Interviewer: A lone tryptophan marks this site on ThiS, a thiamine biosynthesis protein from Cytophagales. The target sequence is: MEIHINQNTYSFDASKTIDEVLEVLDLPRHKGVAIAVNNAVVPQHQWASYDLKNADKVLLIKASAGG

The starting 93-residue minibinder is: SDLYIVARVDGKNIRIDVKTLAAILESMTGEPNITEEKAIRVGKLYMKNHRKSPAKQLRELASQGVKGVRELSENDPFSPEAAPANQYVDLDQ

This is the structural model for those sequences.
């Protein structure tokens, strides 16, 4: 399964949720980060149950520049 | 309902659907279960208090074609003076 996150492509052996992808990639998962999948914003309370599919386009937006 | 707010950013008006705003605010503030009414009040306060960061986020969301966030053209009718007070925020001031 391949997932596009911003300008990068990542490959995974199995299907993953948004939370699982963020954890595996050591990306921020606390407040100050917004995520859109295929141009639709996914609220944080849905990340643990949102199943990503092959070729999904994930946009990760950080609130703080230092973050 | 299809409520929205308009933010003035870099000389342009960006329309944000309230459902999309609520989802953004949950992620940005960590506050869960934001209602549409709360999204308007909290969203305007958050944007006014942080200004440049929300402005950058809104521009990026609109440029990427995110659903519920779009730049209004000069042909889109929106008048800040006629709008309800809670529907508009000016981030350029």
């Amino acid at each position: 399964m391949e997932i596009h996150i911003n300008q990068n492509t990542y490959s995974f052996d199995a299907s993953k949720t948004i939370d699982e992808v963020l954890e595996v990639l050591d990306l921020p998962r606390h407040k100050g980060v917004a995520i859109a999948v295929n141009n639709a914003v996914v609220p944080q309370h849905q990340w643990a149950s949102y199943d990503l599919k092959n070729a999904d386009k994930v946009l990760l937006i950080k609130a703080s520049a230092g973050g | 309902s299809d409520l929205y707010i308009v933010a003035r950013v870099d000389g342009k008006n960006i329309r944000i659907d309230v459902k999309t705003l609520a989802a953004i605010l949950e992620s940005m503030t960590g506050e869960p279960n934001i209602t549409e009414e709360k999204a308007i009040r909290v969203g305007k306060l958050y944007m006014k208090n942080h200004r440049k960061s929300p402005a950058k986020q809104l521009r990026e969301l609109a440029s990427q074609g995110v659903k519920g966030v779009r730049e209004l053209s000069e042909n889109d009718p929106f008048s800040p003076e006629a709008a309800p007070a809670n529907q508009y925020v000016d981030l350029d001031q």

Designer: Every structure and binding change here is computed, and none is confirmed by measurement.

Interviewer: The binder's Asn13, in its second strand, has no steady target contact. Can a candidate with tyrosine there out-bind the starting design?

Designer: No, a tie is predicted, so the start remains the current lead. Tyrosine seems equally out of the target's reach.

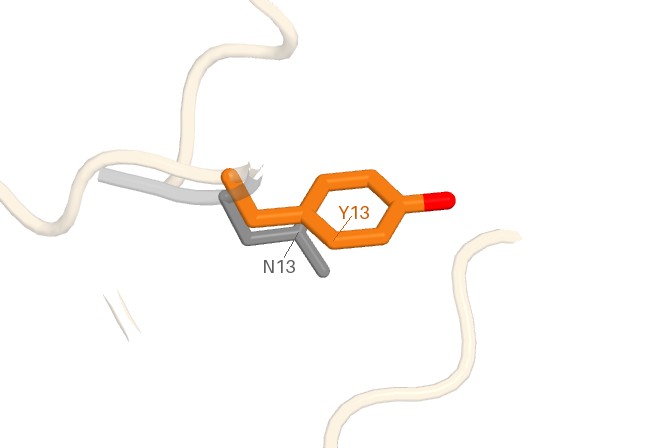
Tyrosine (orange) in place of Asn13 (gray), with no target residue (blue in other close-ups) near enough to draw. Only one of the repeated predictions is pictured each time, with dashes for its possible hydrogen bonds; some don't hold up in repeat predictions, and the text doesn't count them.

Interviewer: In the binder's first helix, Met28 touches target Gly32, Val33, Ala34 and Ala63, with a backbone hydrogen bond to Gly32. Should phenylalanine there be avoided?

Designer: No, it boosts predicted binding and joins the current lead. It keeps that bond and reaches target Ile61 and Lys62, while binder Ser27 gains contacts with target Gln44 and Trp47. The ring probably fills this largely nonpolar patch better.

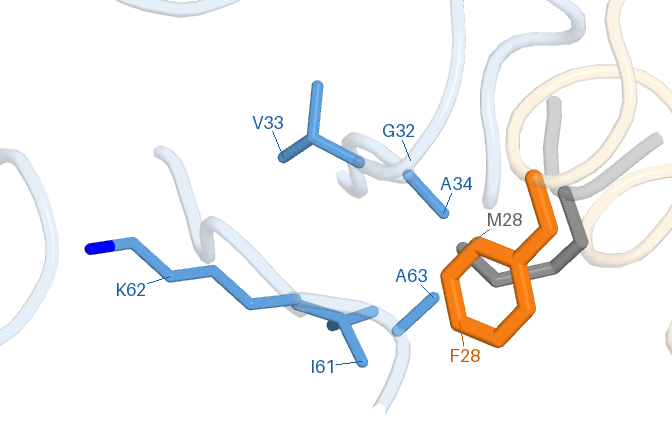
Phenylalanine in place of Met28, with target Gly32 to Ala34 and Ile61 to Ala63.

Interviewer: Assume isoleucine in place of that Phe28, plus leucine in place of Ile24, which touches target Val41. Is binding predicted to drop?

Designer: Yes, so neither is kept. Leucine still meets Val41, but isoleucine retains only target Ala63. Losing the ring is the likelier cause, though neither mutation is isolated.

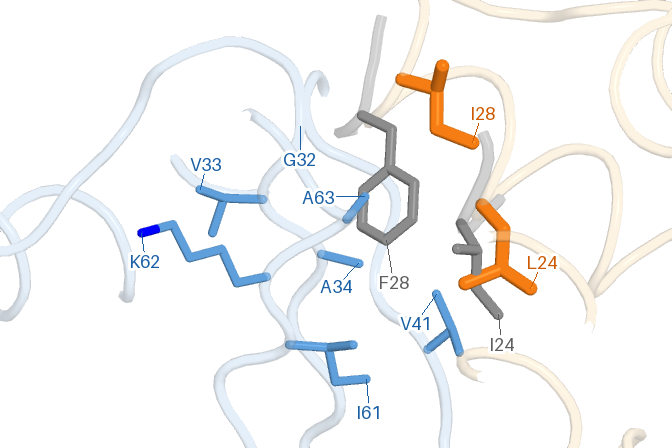
Isoleucine in place of Phe28 and leucine in place of Ile24, with target Ala34, Val41 and Ala63.

Interviewer: Binder Ser27 touches target Ala34 and Trp47 and hydrogen-bonds to the Gly32 and Gln44 backbones. Binder Lys67, in a loop, pairs backbones with target Asn39. What happens with threonine in place of Ser27 and alanine in place of Lys67?

Designer: Predicted binding decreases sharply, and both are discarded. No reliable bound arrangement emerges, so contacts cannot assign blame.

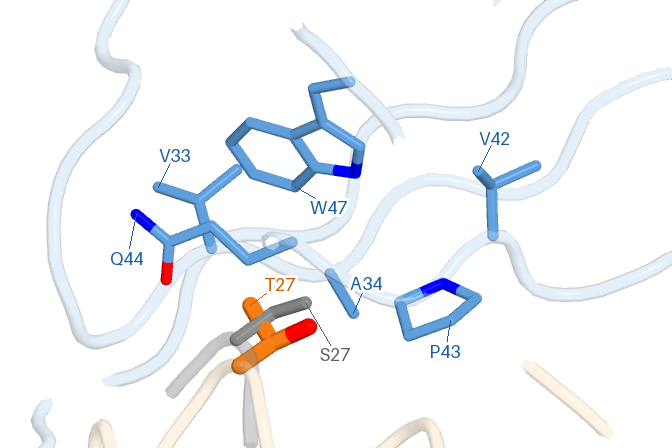
Threonine in place of Ser27, with target Ala34, Gln44 and Trp47.

Interviewer: Would alanine in place of that same Ser27 disrupt binding?

Designer: Yes, severely, in the prediction, so serine stays. Alanine holds target Gly32 and Ala34 but loses Gln44 and Trp47, suggesting that serine's hydroxyl helps its side chain fit here.

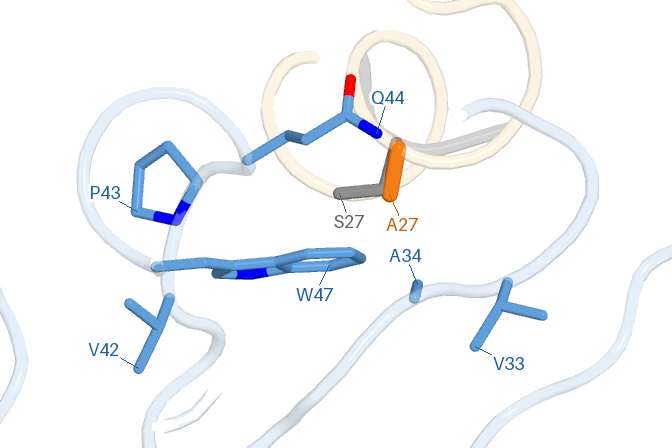
Alanine in place of Ser27, with target Ala34, Gln44 and Trp47.

Interviewer: Binder Leu61, in the third helix, rests against target Ile61. Choose a label for phenylalanine there plus glutamate in place of Lys67, the partner of target Asn39: beneficial, detrimental or neutral.

Designer: Detrimental to predicted binding, so neither carries forward. Phenylalanine adds target Ala34 and glutamate keeps the Asn39 bond, but binder Phe28 loses target Ile61, and binder Ser27 loses Gln44 and Trp47. The new ring may compete with Phe28, although the charge reversal could also matter.

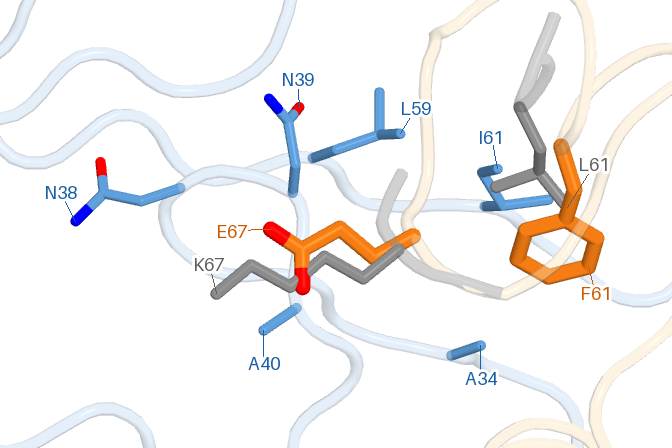
Phenylalanine in place of Leu61 and glutamate in place of Lys67, with target Ala34, Asn39 and Ile61.

Interviewer: The binder's loop residue Gly30 grazes target His30, Lys31 and Gln44, and its third-helix Ser53 brushes target Ser64. Can arginine in place of Gly30, with tyrosine in place of Ser53, out-bind the current lead?

Designer: Yes, it is predicted to, and both are adopted. Arginine lies against the residues glycine grazed and hydrogen-bonds to the target's Arg29 backbone. Tyrosine covers target Lys62 through Ala65, bonding to the Lys62 backbone. Either could help by widening the interface.

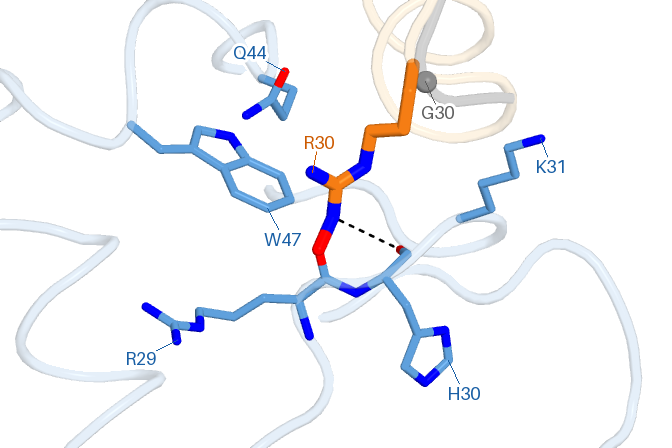
Arginine in place of Gly30, with target Arg29, His30, Lys31, Gln44 and Trp47.

Interviewer: Given those contacts, should restoring serine in place of Tyr53 be avoided?

Designer: Not necessarily; it is predicted to be neutral, and the current lead keeps tyrosine. Serine gives up the packing and bonds to the target's Ala63 backbone. The tie suggests that binder Arg30 supplies the preceding gain.

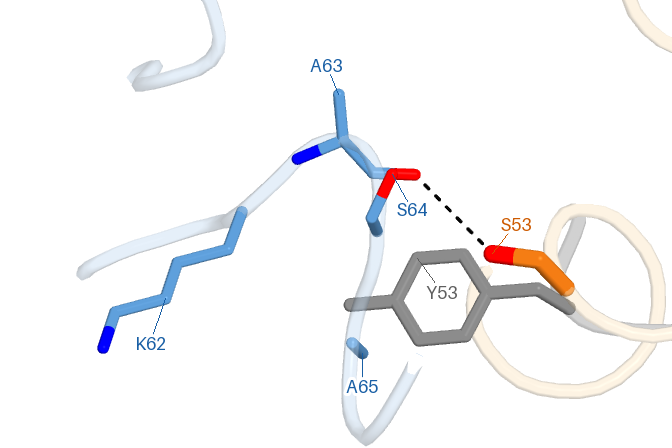
Serine in place of Tyr53, with target Lys62 to Ala65.

Interviewer: Binder Val66, in a loop, only skims target Asn39, Val41 and Leu59. Assume proline there. Is binding predicted to drop?

Designer: Yes, steeply, so valine stays. The candidate finds no convincing position on the target. Proline restricts the backbone and lacks an amide hydrogen, which might distort the loop.

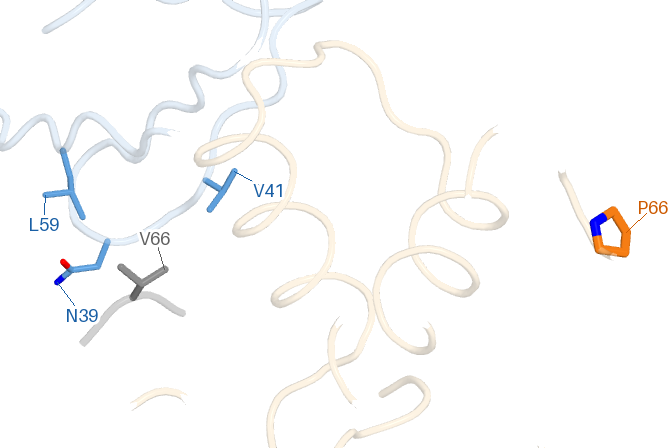
Proline in place of Val66, laid onto the earlier design's pose, with target Asn39, Val41 and Leu59.

Interviewer: What happens with asparagine in place of the same Val66?

Designer: Predicted binding again decreases sharply, with no dependable complex, and valine remains. Since asparagine also fails, rigidity cannot be the whole explanation. The loop may need valine's branched, nonpolar shape.

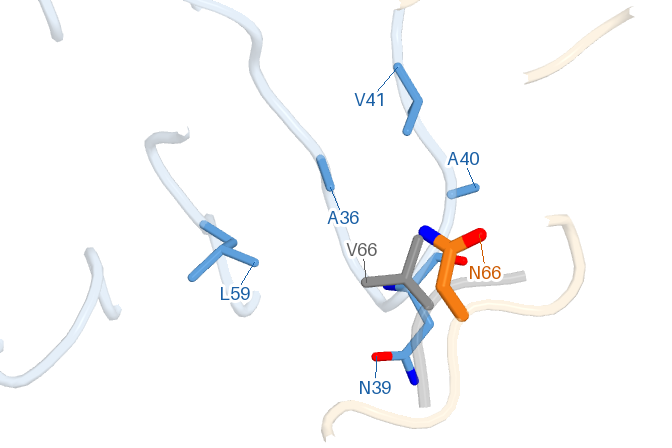
Asparagine in place of Val66, with target Asn39, Val41 and Leu59.

Interviewer: The binder's first-helix Ala23 sits against target Val41 and Pro43. Would lysine there disrupt binding?

Designer: Yes, modelled binding weakens, so alanine stays. Lysine keeps those neighbours, but binder Ser27 loses target Ala34 and Gln44, and binder Phe28 loses its Gly32 bond. The long, charged side chain may nudge the helix out of position.

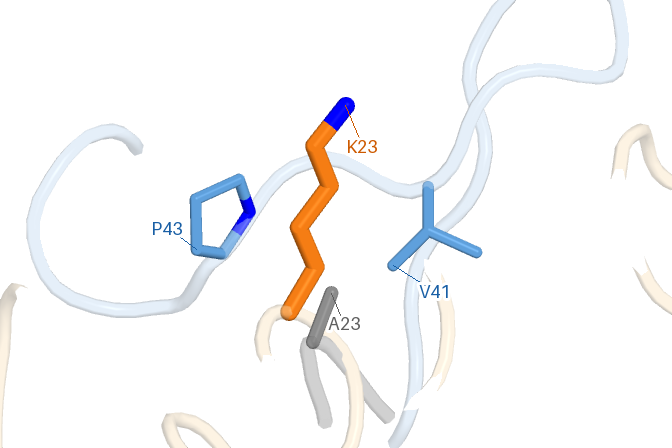
Lysine in place of Ala23, with target Val41 and Pro43.

Interviewer: Binder Phe28 bridges target Gly32 to Ala34 and Ile61 to Ala63. Is tyrosine in its place beneficial, detrimental or neutral?

Designer: Detrimental, by prediction, so phenylalanine stays. Tyrosine touches only target Gly32 and Ala63 and loses the backbone bond. Its hydroxyl probably suits this snug, nonpolar patch poorly.

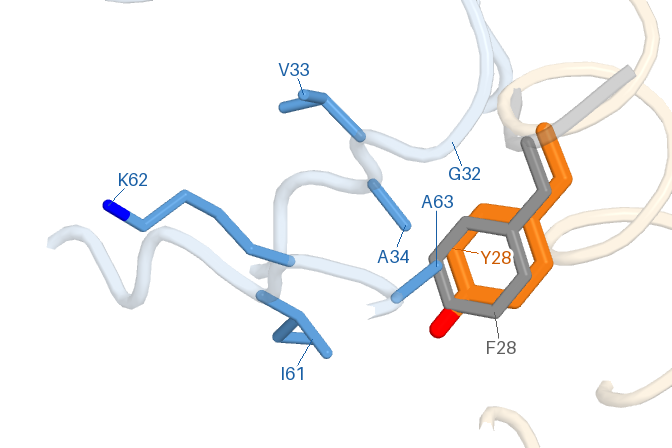
Tyrosine in place of Phe28, with target Gly32 to Ala34 and Ile61 to Ala63.

Interviewer: Combine that mutation with valine in place of Ser27, which now touches target Ala34 and bonds to Gln44. Can this candidate out-bind the current lead?

Designer: No, it is predicted to fall far short and is dropped. Valine meets target Gln44 and Trp47, tyrosine moves to Lys31 and Gly32, and binder Arg30 loses target Arg29, Lys31 and Gln44. The combined bulk plausibly displaces this end of the helix.

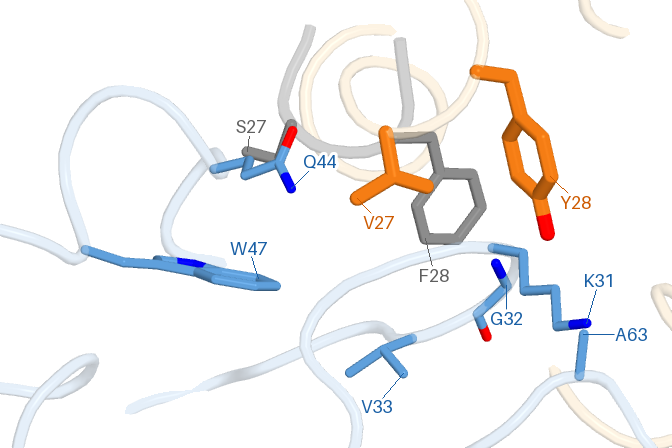
Tyrosine in place of Phe28 and valine in place of Ser27, the old binder laid onto the new pose, with target Lys31, Gly32, Gln44 and Trp47.

Interviewer: Should threonine in place of that Ser27, on its own, be avoided?

Designer: Yes, computed binding drops, and the current lead stands. Threonine touches target Lys31, Gln44 and Trp47 and bonds to the Gly32 and Val33 backbones. However, binder Phe28 loses target Val33, Ala34 and its Gly32 bond, so the extra methyl seems to unseat the neighbouring ring.

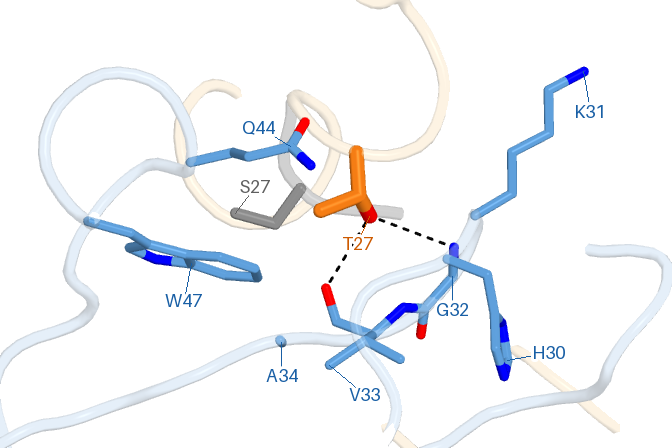
Threonine in place of Ser27, with target Lys31, Gly32, Val33, Gln44 and Trp47.

Interviewer: The binder's first-helix Glu26 touches target Pro43 and hydrogen-bonds to the backbone and side chain of His45. Assume aspartate there. Is binding predicted to drop?

Designer: Yes, greatly, so glutamate stays. Aspartate still bonds to His45 and adds the Gln44 backbone, but binder Phe28 loses target Ile61 and Lys62, and binder Tyr46 loses its bond to target Ala63. Reaching His45 with a shorter side chain may pull the binder off those partners.

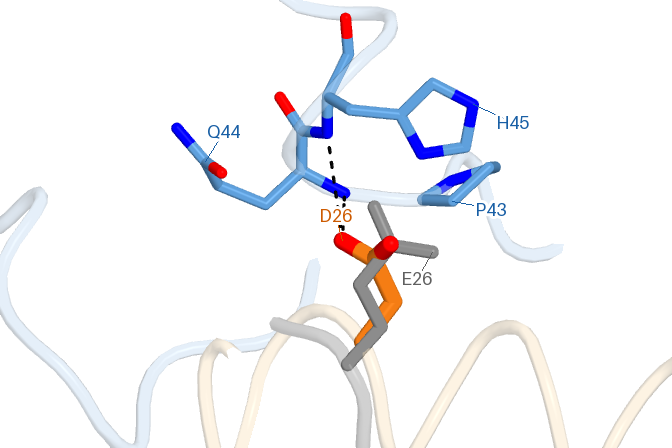
Aspartate in place of Glu26, with target Pro43, Gln44 and His45.

Interviewer: What happens with glycine in place of Ser27, which still contacts target Ala34 and Gln44?

Designer: Predicted binding increases, making this the current lead. Glycine trades those contacts for backbone hydrogen bonds to target Gly32 and Val33, while binder Phe28 keeps most of its packing. Size alone cannot explain it, since alanine fares badly in an earlier background. Perhaps any side chain hinders close backbone pairing, and serine partly compensates through its hydroxyl without threonine's bulk.

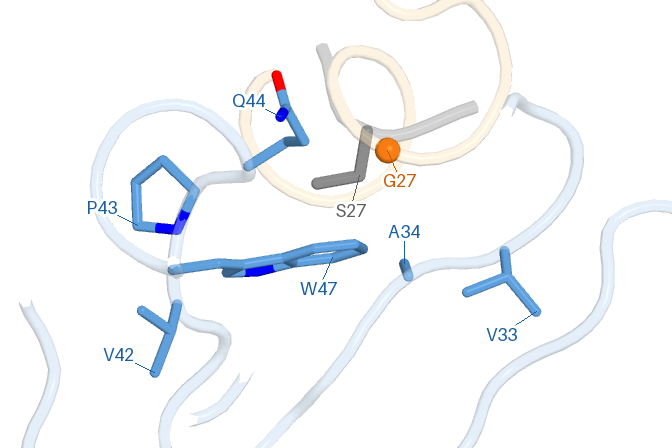
Glycine in place of Ser27, with target Val33, Ala34, Gln44 and Trp47.

Interviewer: Which design is best overall?

Designer: That one, with Gly27, Phe28, Arg30 and Tyr53, predicted to bind far better than the start. Its sequence is: SDLYIVARVDGKNIRIDVKTLAAILEGFTREPNITEEKAIRVGKLYMKNHRKYPAKQLRELASQGVKGVRELSENDPFSPEAAPANQYVDLDQ

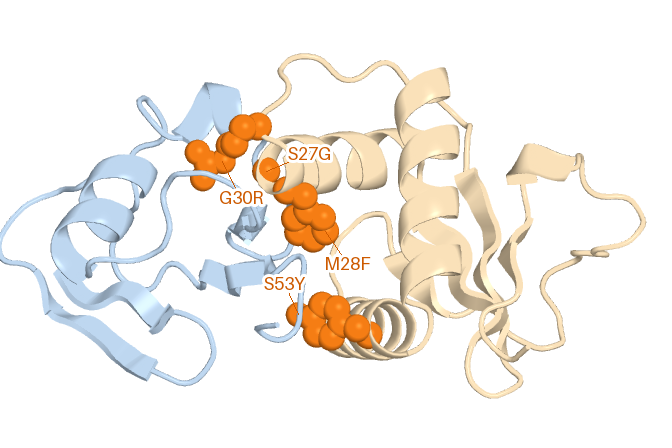
The final complex, with the target pale blue, the binder pale orange and side chains differing from the start as orange spheres.

Interviewer: What does this target want from a binder?

Designer: The predictions favor a closely seated first helix. That means glycine at 27 against the target's Gly32 and Val33 backbone, phenylalanine at 28 across target Val33, Ala34 and Ile61 to Ala63, and glutamate's full reach at 26 toward target His45. They also favor small alanine at 23 beside target Val41, long arginine at 30 along the target's Arg29 to Lys31 loop, and nonpolar valine at 66, despite its light contact. Binder positions 13 and 53 accept either residue considered.

They disfavor lysine at 23, aspartate at 26, alanine or threonine at 27, tyrosine at 28, and proline or asparagine at 66. New contacts seem not to pay when they dislodge the binder's Phe28.